# Side-chain swaps in a minibinder against 4-hydroxy-4-methyl-2-oxoglutarate aldolase

Target, 4-hydroxy-4-methyl-2-oxoglutarate aldolase: MVKTADLCDDYADELTLCRMELKSFGGKKQFEGPISTVKVFEDNVLVKESLKTIPEGHVLVVDGGGSKNCALVGDLLGAIAEERKIAGIIVNGCVRDTAELATQNIGVLALGSNPFKSIKKGEGERDIPVNFGDAAFVPGHYVYADEDGVVVAEQKL

Starting binder: SEDEAERLFERLIRNADDFDDEDMFYIIRRRLDEEEAERLLARIKEYLRERRARRGGHSGHRRRRR

Folding the sequences together gives this model.
């Protein structure tokens, strides 16, 4: 993957920085891909369904509303994502099983960790634009992530 | 490996309420070949069936899913 700093040097007008402070929990520090989205609140049923159905190579952007009250992704969802060759998961919310996630060949960014699991009502919405960190994550757009940050573009650069 | 299979067994039986057979197969196939995965999945299903029978079979399970 091309470094985000180099992309910004070359394509500044085509990139928007996600200004949320996100921590890396996955085994890959650098990842990119077309965006798929899901919006939930303390309920990971649709997160699992998304990881099982979105195309290979996509990055799932999970807008959890910024809640730190539970985890939306643990190592078993990470294992599903890795097996399905999902490029990464970006979570506006928390994750758990972080020691295990770190061994998986996927990118995982989140606000932090929380050992409590989510509620399972199945509420939320998939495949809509989600907004956090002063950035819009639109299905079919493209995201780049590395140690320096997360930037989005309307297409692969 | 046999150690990987045992770790997967323990993790999956503990989390069985949140994952269906397809989910478990994806998780297992990450580490084990198809034949090993089918054997482990069958073993997990047998264990869960027996555990449910010991709990009286007619429990009104209300479960959260991951």
């Amino acid at each position: 993957m091309v470094k985000t700093a180099d992309l910004c040097d070359d394509y500044a007008d085509e990139l928007t920085l996600c200004r949320m402070e996100l921590k890396s929990f996955g085994g890959k520090k650098q990842f990119e891909g077309p965006i798929s989205t899901v919006k939930v609140f303390e309920d990971n049923v649709l997160v699992k369904e998304s990881l099982k159905t979105i195309p290979e190579g996509h990055v799932l952007v999970v807008d959890g509303g910024g809640s730190k009250n539970c985890a939306l992704v643990g190592d078993l969802l990470g294992a599903i994502a890795e097996e399905r060759k999902i490029a990464g998961i970006i979570v506006n919310g928390c994750v758990r099983d972080t020691a295990e996630l770190a061994t998986q060949n996927i990118g995982v960014l989140a606000l932090g960790s929380n050992p409590f699991k989510s509620i399972k009502k199945g509420e939320g919405e998939r495949d809509i634009p989600v907004n956090f960190g002063d950035a819009a994550f639109v299905p079919g757009h493209y995201v780049y992530a590395d140690e320096d940050g997360v930037v989005v573009a309307e297409q692969k650069l | 490996s046999e150690d990987e299979a045992e770790r997967l067994f323990e993790r999956l039986i503990r989390n069985a309420d949140d994952f269906d057979d397809e989910d478990m197969f994806y998780i297992i196939r990450r580490r084990l070949d198809e034949e090993e995965a089918e054997r482990l999945l069958a073993r997990i299903k047998e264990y869960l069936r027996e555990r449910r029978a010991r709990r009286g079979g007619h429990s009104g399970h209300r479960r959260r899913r991951r």

All structures and outcomes described here come from computation, not from experiment.

## 1. R29I

Predicted affinity for the R29I mutant stays about the same as for the template, meaning the best design so far, here the starting binder. In binder helix 2, R29 only grazes target E83, whereas isoleucine rests against it. Neighboring binder R30 loses its salt bridge to target E82, which may offset the added packing. The swap is not kept.

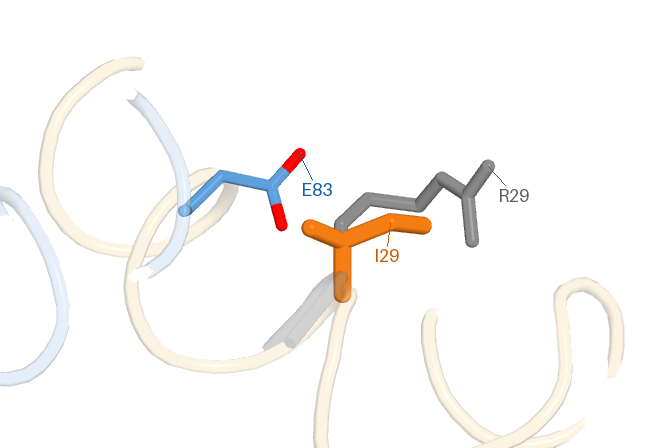
R29I beside target E83, with the old side chain in gray, the new one in orange and target residues in blue. The close-ups each come from a single predicted structure, whose polar contacts are dashed; the text counts only contacts that most of the models share.

## 2. R65F

R65F brings no appreciable change in predicted binding. Position 65 lies in the binder's C-terminal tail, where neither arginine nor phenylalanine keeps hold of the target. The aromatic ring apparently finds no surface to cover, and the template stands.

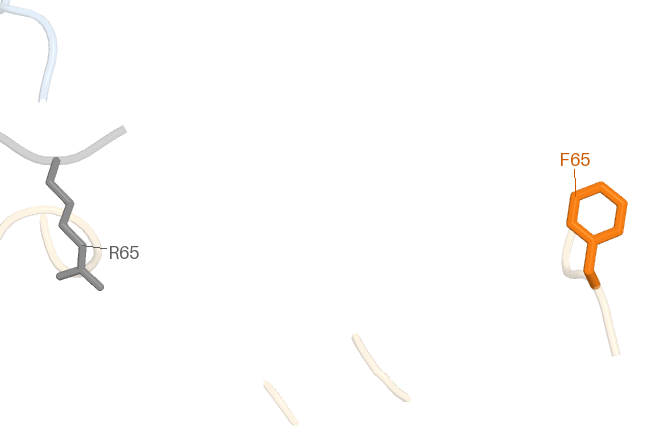
R65F, with the old binder laid onto the new pose and no target residue near enough to draw.

## 3. R63Y

R63Y seems not to matter for modelled binding. This tail position also lacks a lasting target contact with either side chain, so trading a charge for a ring likely leaves the interface untouched. The swap is set aside.

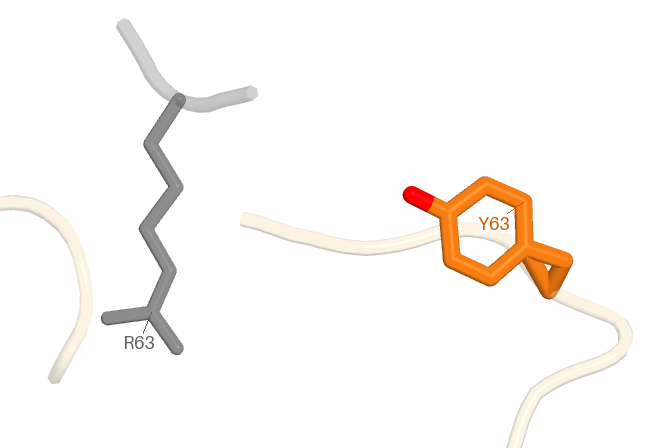
R63Y, with the old binder superposed on the new pose and no target residue in range.

## 4. R66E

The R66E mutant is expected to bind about as well as the template. The binder's terminal arginine brushes target V45 and K48, and glutamate forms no persistent contact. Since even a charge reversal is tolerated, that light touch probably contributes little. R66 stays.

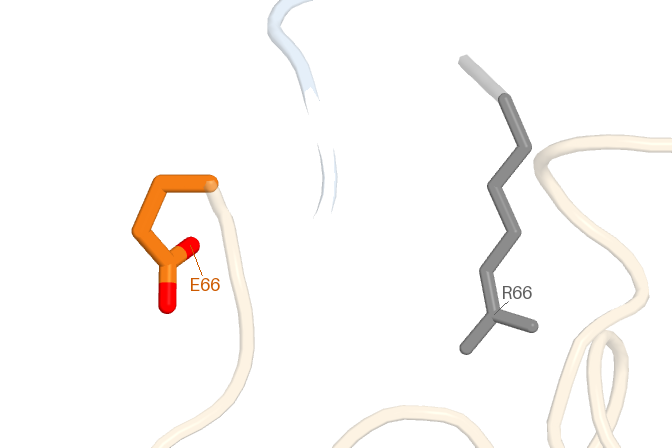
R66E, with the old binder laid onto the new pose and no target residue close enough to show.

## 5. Y26L

Introducing Y26L greatly increases the binder's predicted affinity. In binder helix 2, tyrosine lies against target E83 and R84, while leucine meets target K52 and I80. Binder R29 gains a salt bridge to target E83, although binder F19 loses touch with target I80.

A compact aliphatic side chain plausibly fits better against the nonpolar I80 and the hydrocarbon stem of K52, and removing the ring may free E83 to pair with arginine. This mutant becomes the template.

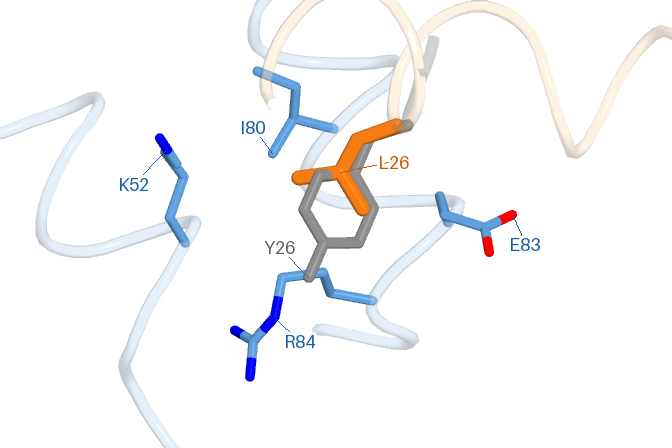
Y26L among target K52, I80, E83 and R84.

## 6. R31K

Computationally, the binder carrying R31K binds comparably to the template. R31, in binder helix 2, skims target E82, T103 and Q104, and the shorter lysine holds no stable contact. Binder F19, E22 and L26 gain packing on target I80, K52 and R84, respectively. Meanwhile, target E83 loses its salt bridge with binder R29 and its packing with binder R30. These shifts may cancel out, and the swap is not retained.

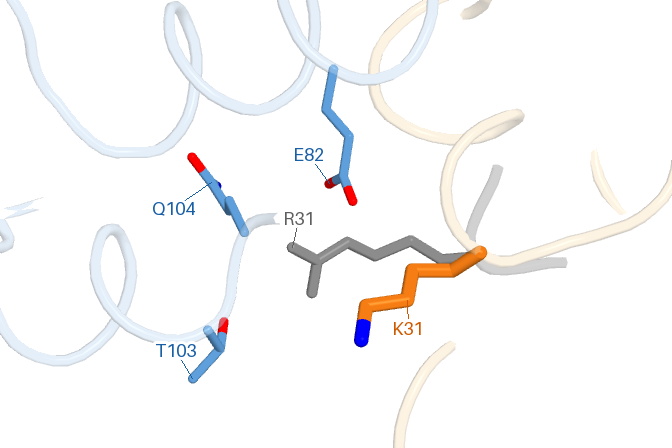
R31K near target E82, T103 and Q104.

## 7. I27K

Predicted affinity for the I27K mutant drops sharply. I27, in binder helix 2, sits on a nonpolar patch formed by target L76, A79 and I80. With lysine there, the binder cannot be placed reliably on the target, so the new contacts are unknown. A likely cause is the cost of burying a charge against a surface that offers it no partner. I27 is retained.

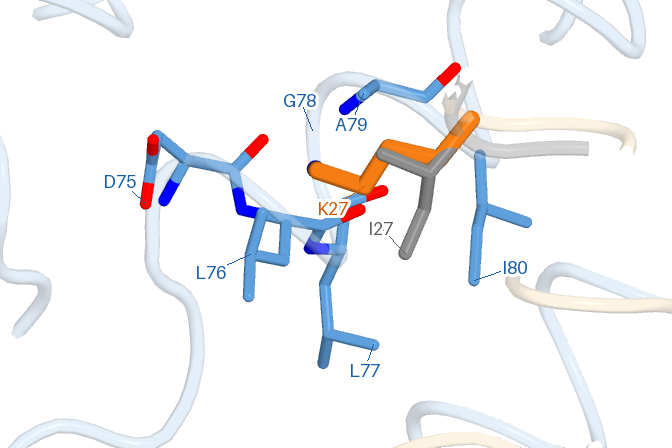
I27K laid onto the earlier design's pose, beside target residues D75 through I80.

## 8. L26W

L26W yields a much worse predicted binder. Tryptophan keeps leucine's contacts with target K52 and I80 and adds R84. Binder F19 regains target I80, while binder R30 reaches target A79 and hydrogen-bonds to the backbone of target T103. However, binder E22 loses its salt bridge to target K52, and binder D23 and R29 no longer pack against target K48 and E83, respectively.

The bulky ring may push its neighbors out of register. Both aromatics tried here fare far worse than leucine, which suggests that fit matters more than size. L26 stays.

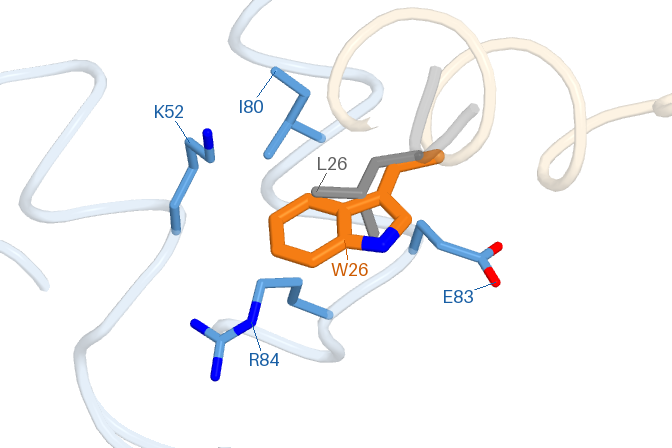
L26W with target K52, I80, E83 and R84.

## 9. R30Q

R30Q appears to make little difference to computed binding. In binder helix 2, arginine packs against target E82 and E83 and forms a salt bridge with E82. Glutamine keeps only the E83 contact, while binder F19 picks up target I80. The salt bridge thus seems dispensable, perhaps because water competes for exposed charges. The template is unchanged.

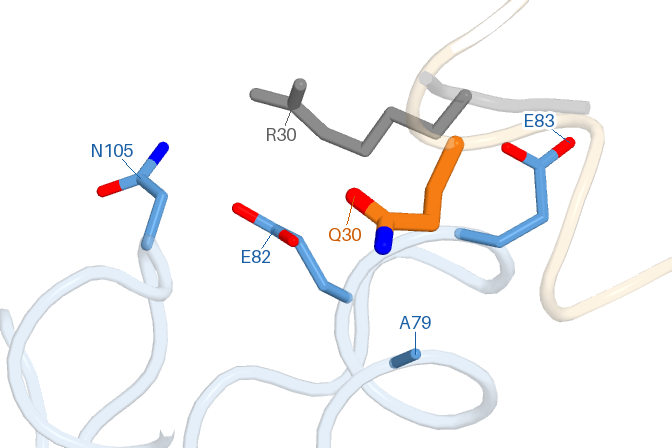
R30Q beside target A79, E82, E83 and N105.

## 10. I27W

The I27W mutant is predicted to bind far more weakly. Isoleucine's fit against target L76, A79 and I80 gives way to a complex with no dependable arrangement. Tryptophan is hydrophobic but probably too large for the space. Together with I27K, this suggests that the site needs a side chain that is both nonpolar and compact. The swap is rejected.

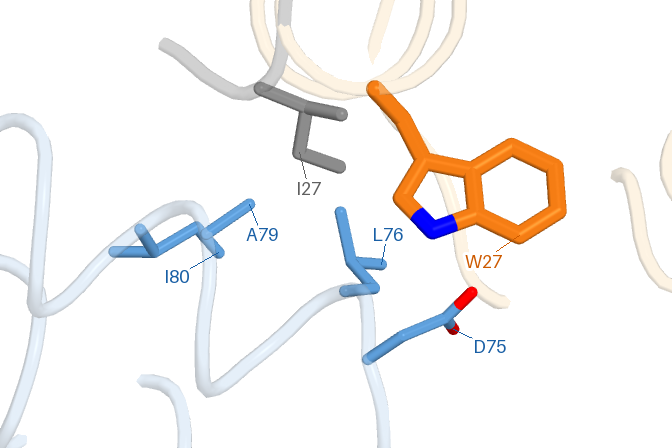
I27W with target D75, L76, A79 and I80.

## 11. D20W/R30H

Introducing D20W/R30H steeply lowers predicted affinity. D20, in the binder loop between helices 1 and 2, lightly touches target K52, and tryptophan merely grazes target K48. Histidine at binder position 30 keeps the packing on target E82 and E83, adds A79, and replaces the E82 salt bridge with a hydrogen bond. Binder L26 loses contact with target K52.

Removing a negative charge near the two target lysines may be costly, as may fitting a rigid ring at position 30. The effects cannot be separated, and neither swap is kept.

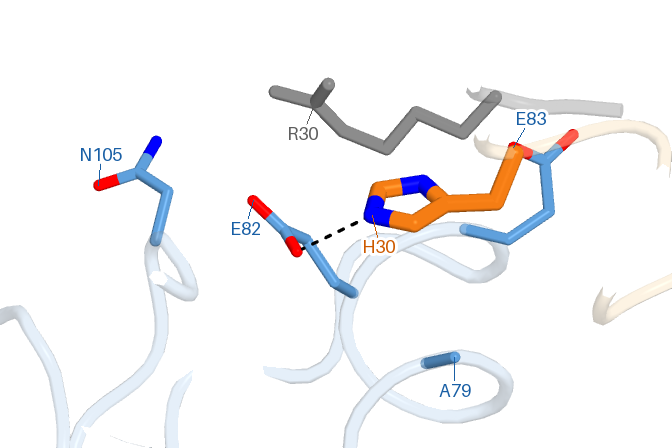
The R30H swap of this mutant, beside target A79, E82, E83 and N105.

## 12. R11Q/D20L

In the calculation, the R11Q/D20L mutant compares very unfavorably with the template. R11, in binder helix 1, forms salt bridges with target D75 and D97, while binder D20 sits at the edge of target K52. The mutant has no trustworthy docked position. Neutral glutamine cannot form salt bridges and leucine removes the acid near K52, so either swap or both could be responsible. Both are discarded.

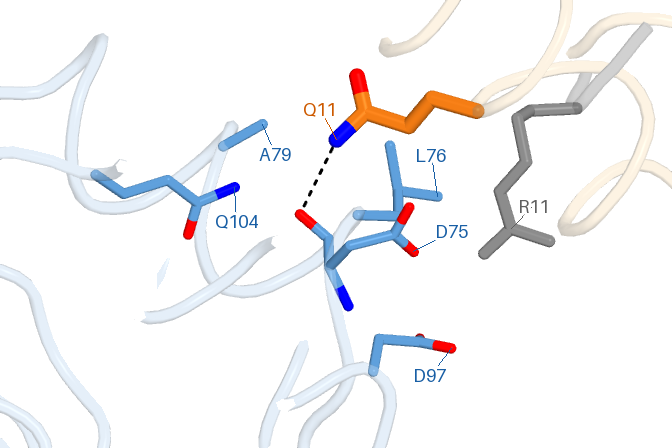
The R11Q swap of this mutant, with target D75, L76, A79, D97 and Q104.

## 13. R30N

Predicted affinity for the R30N mutant goes up. Asparagine retains arginine's packing on target E82 and E83, adds A79, and hydrogen-bonds to E82 in place of the salt bridge. Binder E22 also gains packing on target K52.

The short amide may sit closer to the target helix than arginine or the longer glutamine can. Histidine makes the same contacts in the much weaker-scoring D20W/R30H mutant, so these contacts alone do not ensure a gain. R30N joins the template.

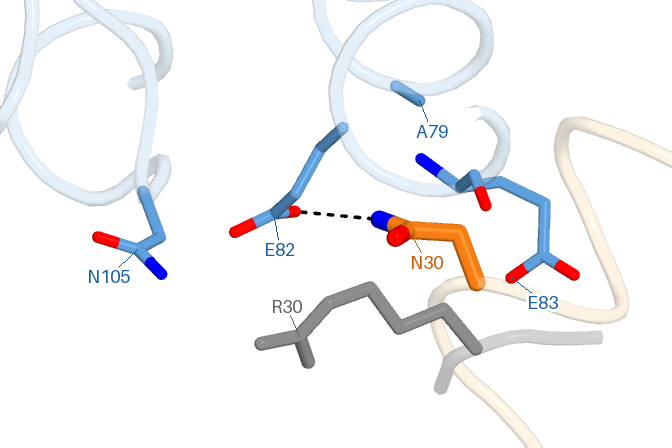
R30N against target A79, E82, E83 and N105.

## 14. E38R/E50A

E38R/E50A gives a better predicted binder. Both positions lie in binder helix 3, and neither engages the target before or after. The only interface change is that binder R29 loses its packing and salt bridge with target E83, so the contacts do not explain the gain. An effect on helix stability or net charge is possible, but neither swap can be credited alone. Both are carried forward.

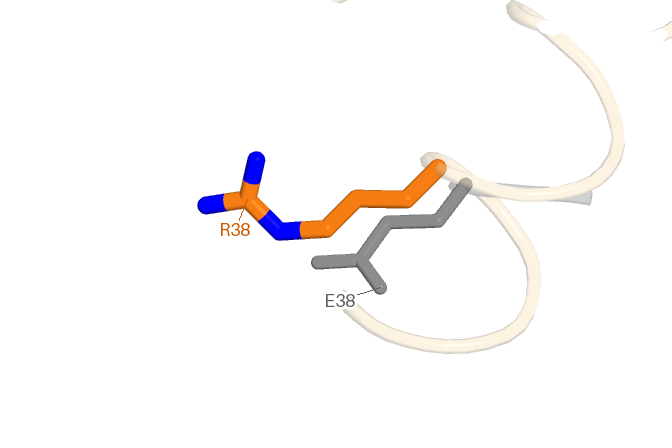
The E38R swap of this mutant, with no target residue near enough to draw.

## 15. R11Y/R29K

R11Y/R29K seems to hurt modelled binding severely. Tyrosine at binder position 11 preserves packing on target L76, but a hydrogen bond to target D75 replaces arginine's salt bridges to D75 and D97. Lysine at binder position 29 packs against target E83 and forms a salt bridge with it, where arginine makes only glancing contact. Binder R31 shifts its salt bridge from target E82 to D75, and binder N30 loses packing on E82.

Both mutants lacking R11 fare much worse, which points to its charge pairing, although each carries a second swap. The template is retained.

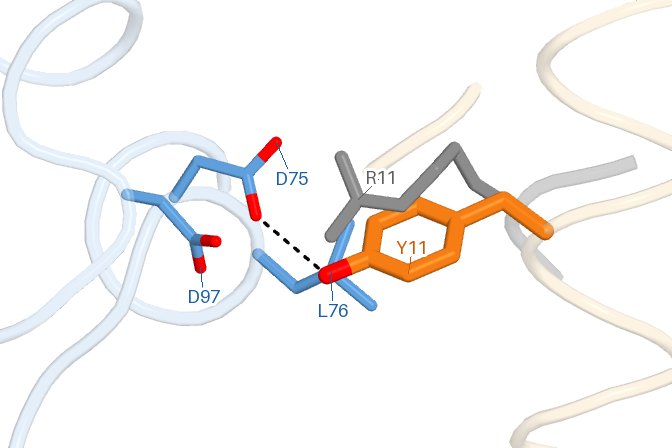
The R11Y swap of this mutant, with target D75, L76 and D97.

## 16. D33P

The D33P mutant is expected to bind much as the template does. Position 33 lies in the binder loop after helix 2, and neither aspartate nor proline has a sustained target contact. Binder R29 regains packing on target E83, to no evident benefit. The loop seems to tolerate proline's rigidity, but the swap is not adopted.

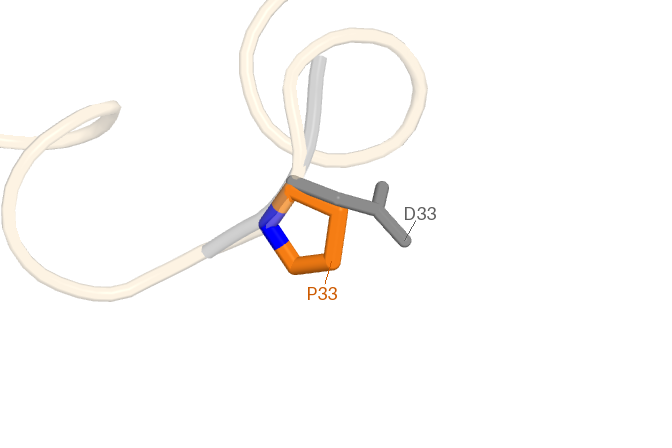
D33P, with no target residue close enough to show.

## Final design and target preferences

The best design is Y26L/R30N/E38R/E50A. It is predicted to bind far better than the starting binder, with a confidently modelled interface.

Final binder: SEDEAERLFERLIRNADDFDDEDMFLIIRNRLDEEEARRLLARIKEYLRARRARRGGHSGHRRRRR

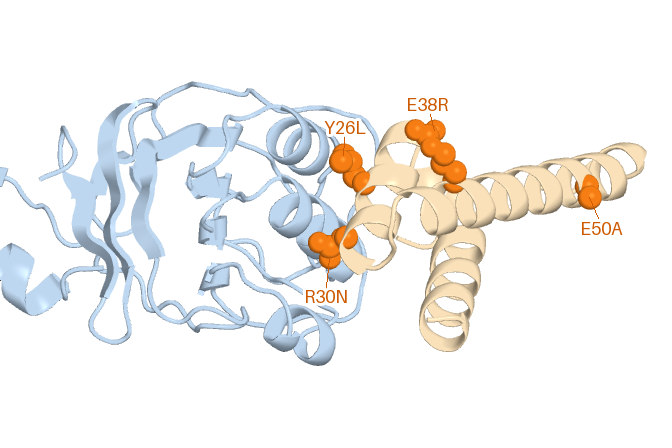
The final complex, with the target in pale blue, the binder in pale orange and the side chains that differ from the start as orange spheres.

The predictions favor compact aliphatic side chains on the target's nonpolar patch. Binder I27 covers target L76, A79 and I80, and binder L26 lies against target I80 and R84. Binder N15 and F19, neither of them varied, add packing on target L76. At binder position 30, the preference is for a short, neutral asparagine that packs on target A79, E82 and E83 and hydrogen-bonds to E82.

Complementary charges surround this patch. Binder R11 pairs with target D75 and D97, and binder R31 with target E82, although lysine is tolerated at position 31. Binder D18, D20, E22 and D23 face the basic group of target K48, K52 and K117.

The predictions argue against aromatics at binder position 26 and against lysine or tryptophan at 27. With less certainty, because only paired swaps test them, they also disfavor replacing R11 or making D20 hydrophobic. The swaps tried in the tail and at position 33 offer no computed gain, whereas the helix 3 pair shows that positions away from the interface can still matter.